Engineer: The target is a nuclear transport factor 2 family protein from the Terrabacteria group: MSKETMARAQEGFRAWQSGDFATIEAMLDPLVEWRWFEPGDWDCHSRKDVMNRLRQRSAEGFARGELEFLDAGDDRVIVVAHPAEIGGEDWPSETATLITFSRGRVTTMQDYRTKQEALAAVS

The starting binder is a nanobody: QVQLAESGGGLVQPGGSLRLSCSASGGVNNLYIVGWYRQAPGKQRELVASINTVGEVETNYADSVKGRFTISRDNVEKRVYLEMNNLKPEDTAVYYCNALYLLREYWGQGTQVTVSS

Modelled complex:
Amino acid sequence: MSKETMARAQEGFRAWQSGDFATIEAMLDPLVEWRWFEPGDWDCHSRKDVMNRLRQRSAEGFARGELEFLDAGDDRVIVVAHPAEIGGEDWPSETATLITFSRGRVTTMQDYRTKQEALAAVS
Amino acid sequence: QVQLAESGGGLVQPGGSLRLSCSASGGVNNLYIVGWYRQAPGKQRELVASINTVGEVETNYADSVKGRFTISRDNVEKRVYLEMNNLKPEDTAVYYCNALYLLREYWGQGTQVTVSS
Repeated sequence: MSKETMARAQEGFRAWQSGDFATIEAMLDPLVEWRWFEPGDWDCHSRKDVMNRLRQRSAEGFARGELEFLDAGDDRVIVVAHPAEIGGEDWPSETATLITFSRGRVTTMQDYRTKQEALAAVS
Repeated sequence: QVQLAESGGGLVQPGGSLRLSCSASGGVNNLYIVGWYRQAPGKQRELVASINTVGEVETNYADSVKGRFTISRDNVEKRVYLEMNNLKPEDTAVYYCNALYLLREYWGQGTQVTVSS
């Protein structure tokens, strides 16, 4: 476990929540990927795509919620959200994102529909 | 419950024009990334055009429609349009709009475009 990795993840969330996208972008590896819940056309294959996705989620209101941060070992963090608690039944009940760091930058993110799925992926 | 609806399809002669519209119901705040797909009988569904309005507006087009089709978005009415000019028989298909909203993918029911003399 790296306390630095957990602190970096929490710093990124606070920046995203406050609209400080410059700080978030600086934390992303140039070759970062963000994989969608299901494989397909919605995967992000560039830092530009990731920033667009982060802006979309912020514009839709996802940056307002409380997040749970879990140490997933090997410089990985799982971030769990409960969007329906903010937006009601039309919003997803739960999401989890597995975030992988390398050399202080985010290299991959993988969305999961549940915390359990994310935990299973790293076990 | 979110639903996407396409409109503006119809029968048109070669060289004619149509404008398709995509709108969302069910309390949708905004659609930032929208695609138009089409499917002709016996063929696989293909991307025609897409628009991303989260930051600077970015558009993408299939090679077969470049210069003839234009995708655009009306922020006030929250509609996405596909302006189709110089239509050809090969453009005959059911056209669908597709979007992500609140971490889910949505498809409309489709609108028929028929280009025939």

How does it sit?

Analyst: All the structures and binding outcomes here come from computation, and none is a measurement. Numbering runs sequentially along each chain, not by an antibody scheme.

In the binder's CDR3, Leu100 rests on the target's Trp36 and Trp42, while Leu102 and Leu103 gather around target Phe62. From CDR1, Tyr32 and Ile33 meet a target helix at Gln56. CDR2 sets Val54 against that helix and pairs Glu58 with target Lys48.

Engineer: What comes of swapping the binder's Leu102 to Arg, in CDR3?

Analyst: It ranks better and becomes the parent, the design that following swaps build on. Arginine gives up leucine's contact with target Phe62, keeps Trp91 and the backbone hydrogen bond to Glu60, and adds a salt bridge to Asp90. A positive side chain probably suits these two acidic neighbours.

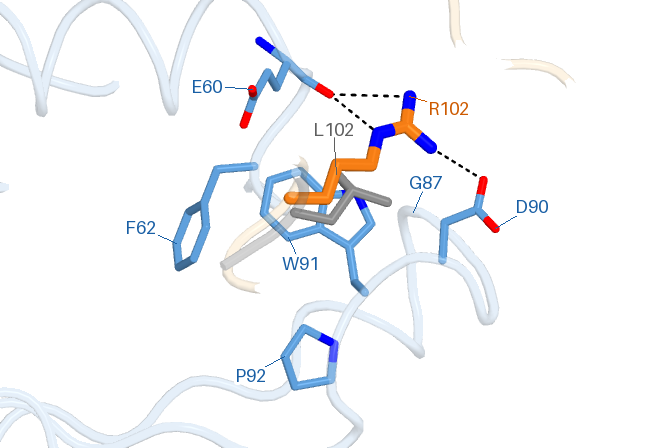
Leu102 to Arg, with the old side chain gray, the new one orange, and target residues including Glu60, Asp90 and Trp91 blue. Only one of the repeated predictions is pictured each time, with dashes for its possible hydrogen bonds; some don't hold up in repeat predictions, and the text doesn't count them.

Engineer: And next door, Tyr101 to Trp?

Analyst: The swap is predicted to be harmless, without gain, so the parent stays. Tyrosine only grazes target Glu60, whereas the larger ring lies against it. Elsewhere, binder Glu105 loses its packing against target Trp42.

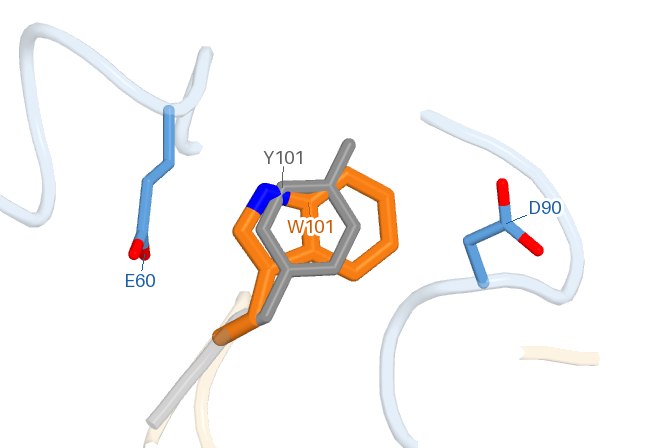
Tyr101 to Trp, with target Glu60 and Asp90.

Engineer: How about Leu100 to Ile?

Analyst: It ranks about the same and is not kept. Isoleucine loses target Arg53 but retains Trp36, Trp42 and the backbone hydrogen bond to Gln56. The two tryptophans seem to accept either hydrophobic shape.

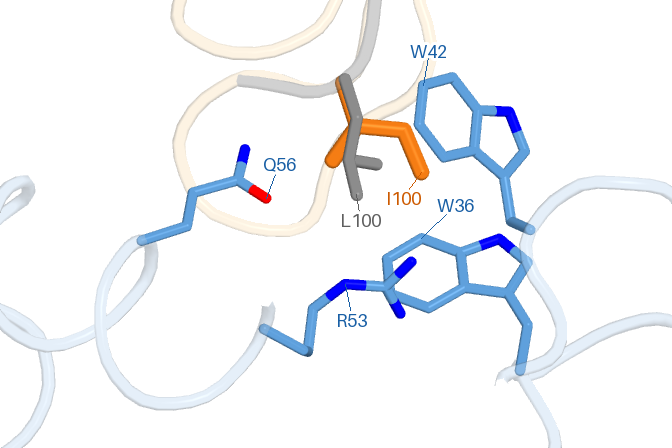
Leu100 to Ile, with target Trp36, Trp42, Arg53 and Gln56.

Engineer: Further along CDR3, what does Glu105 to Tyr do?

Analyst: This step ranks worse, so glutamate stays. Tyrosine lies against target Trp36 and Trp42 but lacks glutamate's hydrogen bond to Trp42. Binder Leu100 also loses that tryptophan, although other binder residues gain contacts nearby. The bulky ring may disturb an arrangement that already fits.

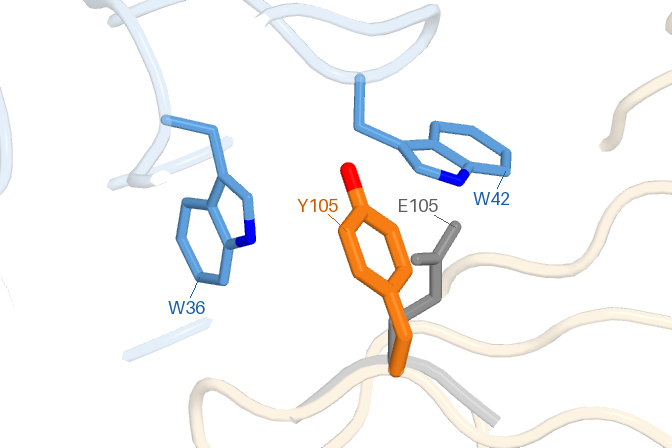
Glu105 to Tyr, with target Trp36 and Trp42.

Engineer: What about the binder's Arg102 to Lys?

Analyst: Lysine is predicted to be harmless, and the parent keeps arginine. Both touch target Glu60, Asp90 and Trp91 and form the salt bridge to Asp90, suggesting that the charge matters more than the group carrying it.

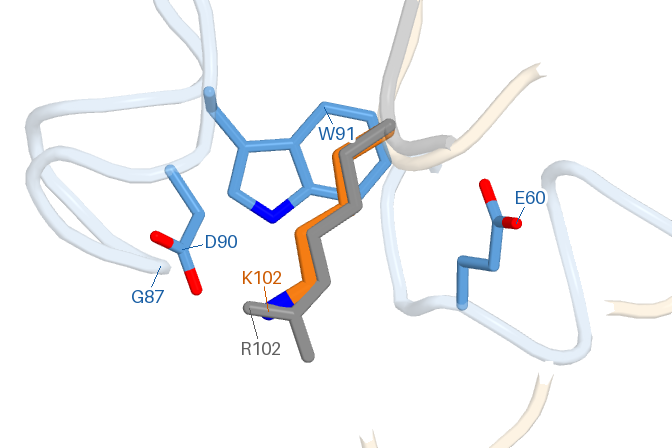
Arg102 to Lys, with target Glu60, Asp90 and Trp91.

Engineer: And its neighbour, Leu103 to Phe?

Analyst: That ranks worse and is dropped. Leucine sits among the target's Trp36, Arg57, Phe62, Trp91 and Pro92. Phenylalanine trades the tryptophans for Phe37, Pro83 and Thr95, while binder Arg102 loses its salt bridge to target Asp90. Fitting the rigid ring may shift the loop at its neighbour's expense.

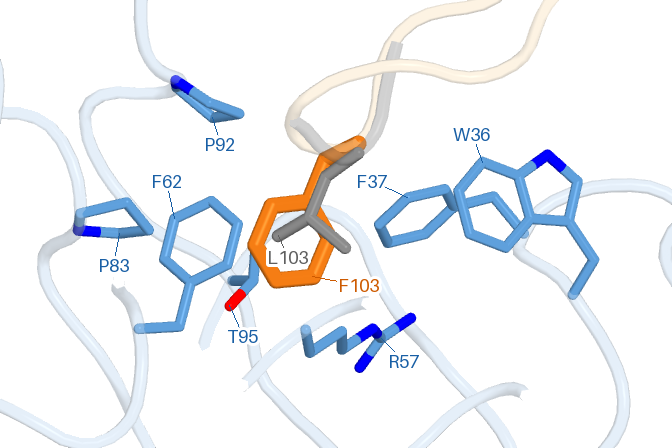
Leu103 to Phe, with target residues including Phe37, Arg57, Phe62 and Pro92.

Engineer: Over in CDR1, how does Tyr32 to Gln fare?

Analyst: It is predicted to be harmful, so tyrosine remains. The ring covers Gln56, Ala59 and Glu60 on the target helix, while glutamine hardly reaches Gln56. Losing that broad surface is the likely cost.

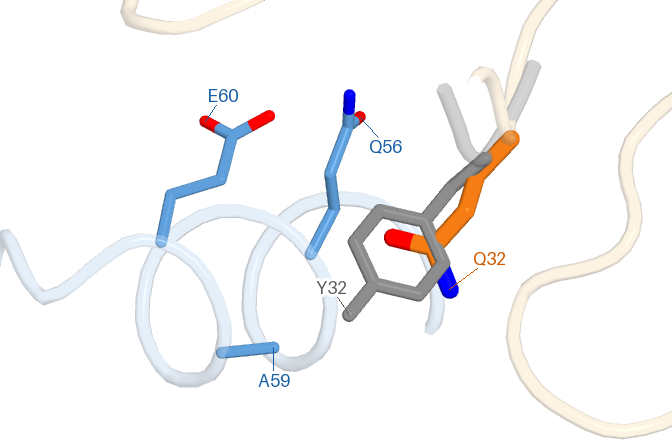
Tyr32 to Gln, with target Gln56, Ala59 and Glu60.

Engineer: Back in CDR3, what about Leu103 to Ser?

Analyst: It ranks far worse and is discarded. Serine hydrogen-bonds to target Arg57 and still touches Pro92, but loses Trp36, Phe62 and Trp91. A polar contact apparently cannot make up for leaving this largely hydrophobic pocket underfilled.

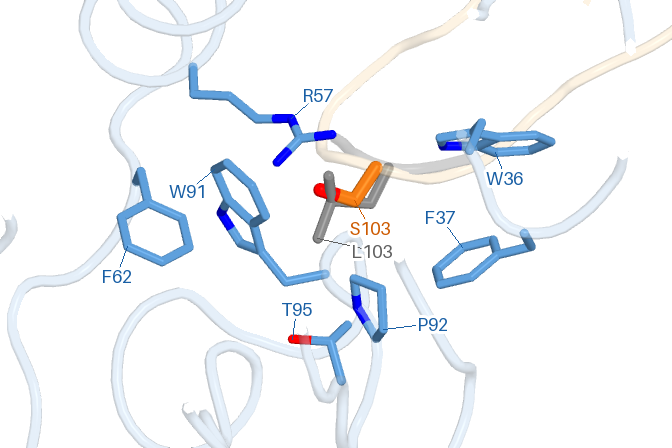
Leu103 to Ser, with target residues including Arg57, Phe62, Trp91 and Pro92.

Engineer: What happens with the binder's Leu100 to Met?

Analyst: The swap is predicted to be helpful and joins Arg102 in the parent. Methionine has the same target partners as leucine: Trp36, Trp42, Arg53 and Gln56. Elsewhere, binder Gln1 gains a backbone hydrogen bond to target Asp90, and binder Glu105 loses packing against Trp42. A flexible chain may fit the rings more comfortably, but the contacts do not clearly explain the gain.

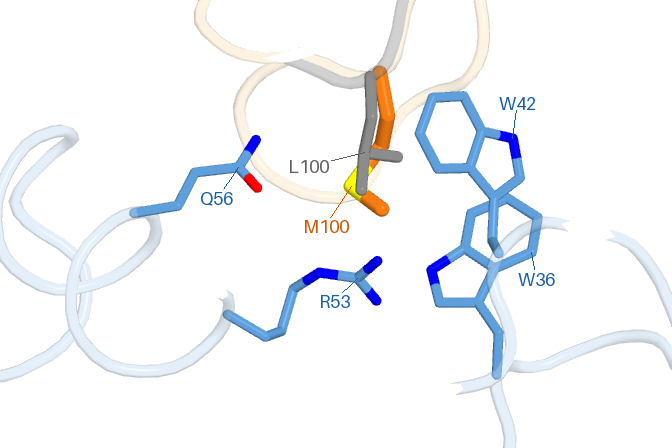
Leu100 to Met, with target Trp36, Trp42, Arg53 and Gln56.

Engineer: And just before it, Ala99 to Phe?

Analyst: This ranks worse, and alanine stays. Either residue only brushes target Trp42, so the ring adds little interface. Binder Gln1 loses its bond to target Asp90 and binder Arg104 gains contact with target Pro92, which leaves the cause unclear.

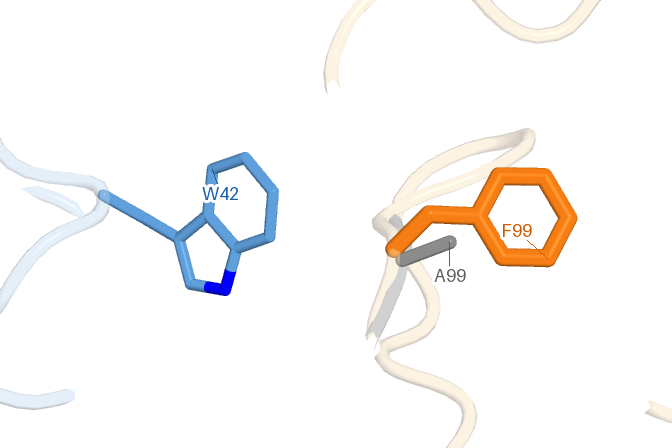
Ala99 to Phe, with target Trp42.

Engineer: How does the binder take Leu103 to Met?

Analyst: It ranks level with the parent, which keeps leucine. Methionine holds target Arg57, Phe62, Trp91 and Pro92 and also reaches Phe37 and Thr95. Losses elsewhere may offset that: binder Val54 leaves target Arg55, and binder Met100 loses its backbone bond to target Gln56.

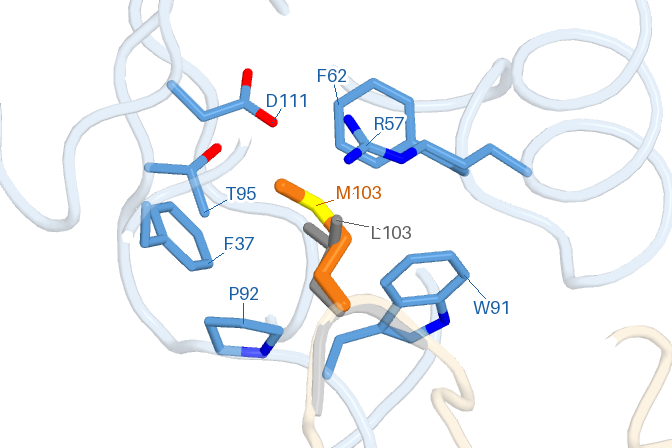
Leu103 to Met, with target residues including Phe37, Phe62, Trp91 and Thr95.

Engineer: What does Ile33 to Ser do in CDR1?

Analyst: It ranks better and is carried forward. Isoleucine simply rests against target Trp42 and Gln56. Serine keeps the Trp42 contact and hydrogen-bonds to Gln56, while binder Glu58 gains a hydrogen bond to target Asn52. A small hydroxyl-bearing residue plausibly makes a better partner for the polar glutamine.

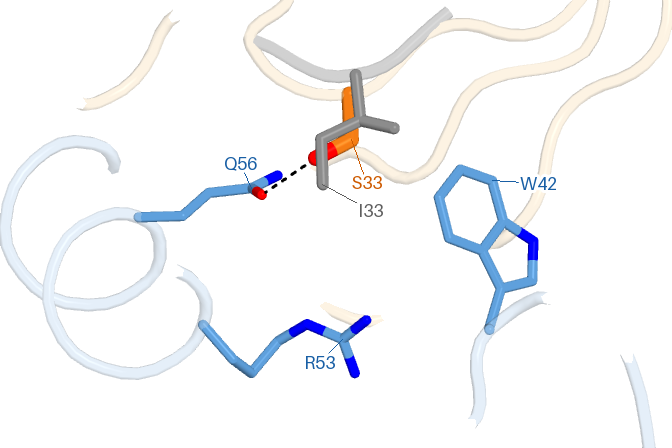
Ile33 to Ser, with target Trp42, Arg53 and Gln56.

Engineer: And Arg102 to Met, in CDR3?

Analyst: That is predicted to be very harmful, so arginine stays. Methionine still meets target Glu60 and Trp91, but cannot form the salt bridge to Asp90. Binder Arg104 also loses its bond to the Asp90 backbone, and binder Leu103 leaves Trp91. Length without charge appears insufficient here.

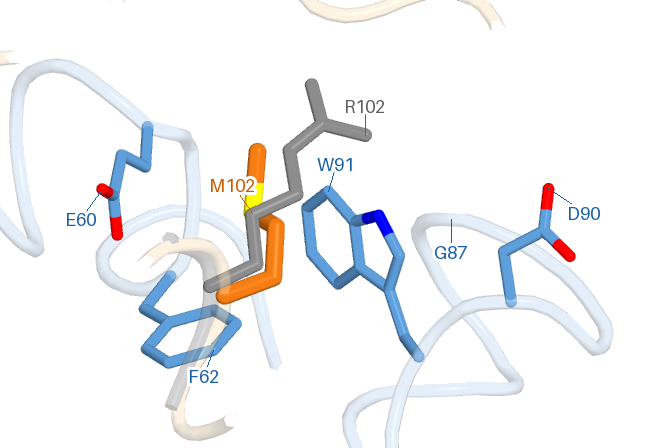
Arg102 to Met, with target Glu60, Phe62, Asp90 and Trp91.

Engineer: In CDR2, what about Glu58 to Gln?

Analyst: The swap is predicted to be harmless, and the parent is unchanged. Glutamate forms a salt bridge with target Lys48 and a hydrogen bond with Asn52, but lies near the negative Asp49. Glutamine merely touches Lys48. Lost attraction and relieved repulsion may roughly cancel.

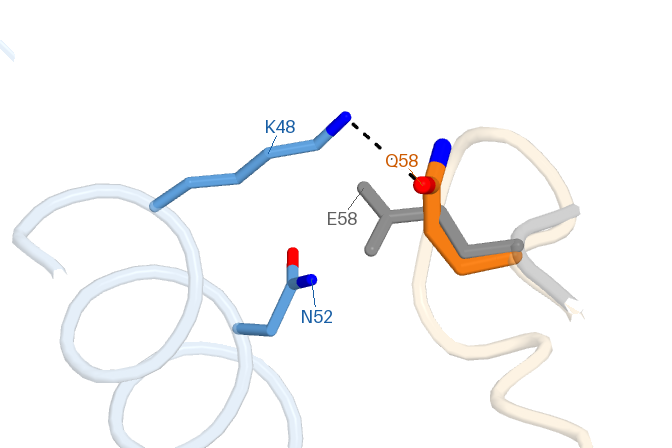
Glu58 to Gln, with target Lys48 and Asn52.

Engineer: How does Arg102 to Lys fare now that the parent has Met100 and Ser33?

Analyst: Again it ranks about the same, and arginine is retained. Lysine lacks arginine's hydrogen bond to the backbone of target Glu60 but preserves the Asp90 salt bridge, which again points to charge.

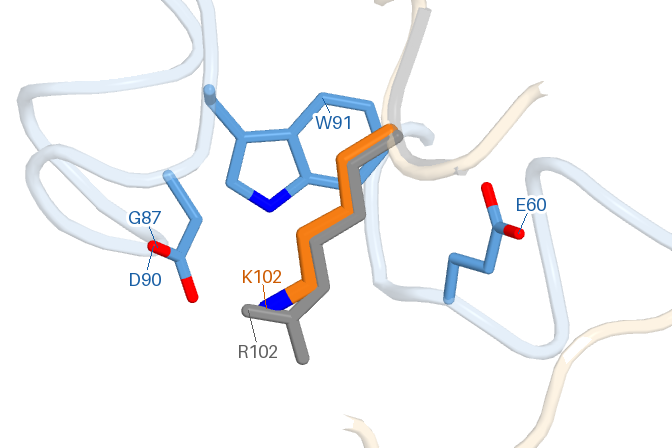
Arg102 to Lys, with target Glu60, Gly87, Asp90 and Trp91.

Engineer: What about Ala99 to Pro, at the start of CDR3?

Analyst: It ranks far worse and is not kept. Alanine scarcely touches target Trp42, and with proline the binder cannot be placed reliably, so there are no contacts to compare. Proline restricts the backbone and removes its amide hydrogen, which might distort the base of the loop.

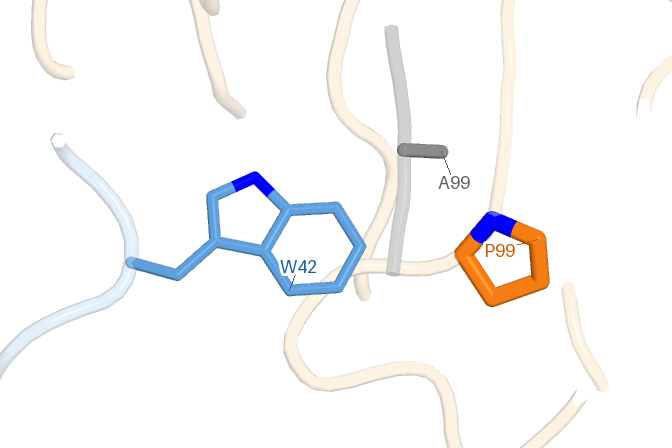
Ala99 to Pro, with target Trp42.

Engineer: Which design comes out best overall?

Analyst: The one combining Leu102 to Arg, Leu100 to Met and Ile33 to Ser. It ranks far better than the start, and its interface is predicted with confidence: QVQLAESGGGLVQPGGSLRLSCSASGGVNNLYSVGWYRQAPGKQRELVASINTVGEVETNYADSVKGRFTISRDNVEKRVYLEMNNLKPEDTAVYYCNAMYRLREYWGQGTQVTVSS

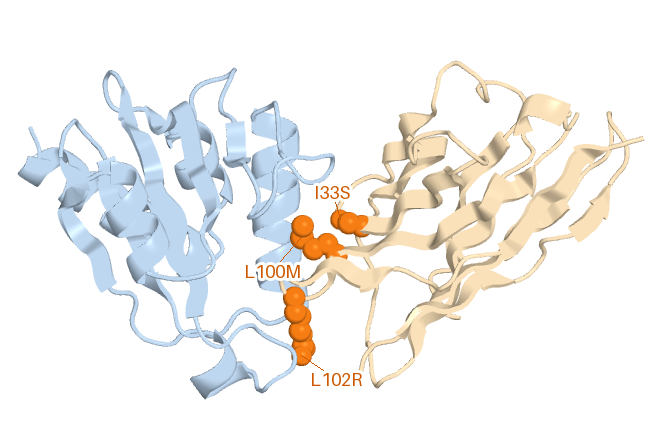
The final complex, with the target pale blue, the binder pale orange and the side chains that differ from the start as orange spheres.

Engineer: So what does this target want from a binder?

Analyst: The predictions favor a CDR3 that combines charge with hydrophobic fit. Binder position 102 does best with arginine or lysine, facing target Asp90 and Glu60. Position 103 prefers leucine or methionine in the pocket by target Phe62 and Pro92. At position 100, methionine leads against target Trp36 and Trp42, with Glu105 supplying a hydrogen bond to Trp42.

In CDR1, they favor tyrosine at 32 to cover the target helix, and serine at 33 to bond with target Gln56. Binder positions 58 and 101 look more tolerant, though each has only one swap as evidence.

They argue against an uncharged residue at binder position 102, serine or phenylalanine at 103, glutamine at 32 and tyrosine at 105. They also favor alanine over phenylalanine or proline at 99, even though that position hardly meets the target.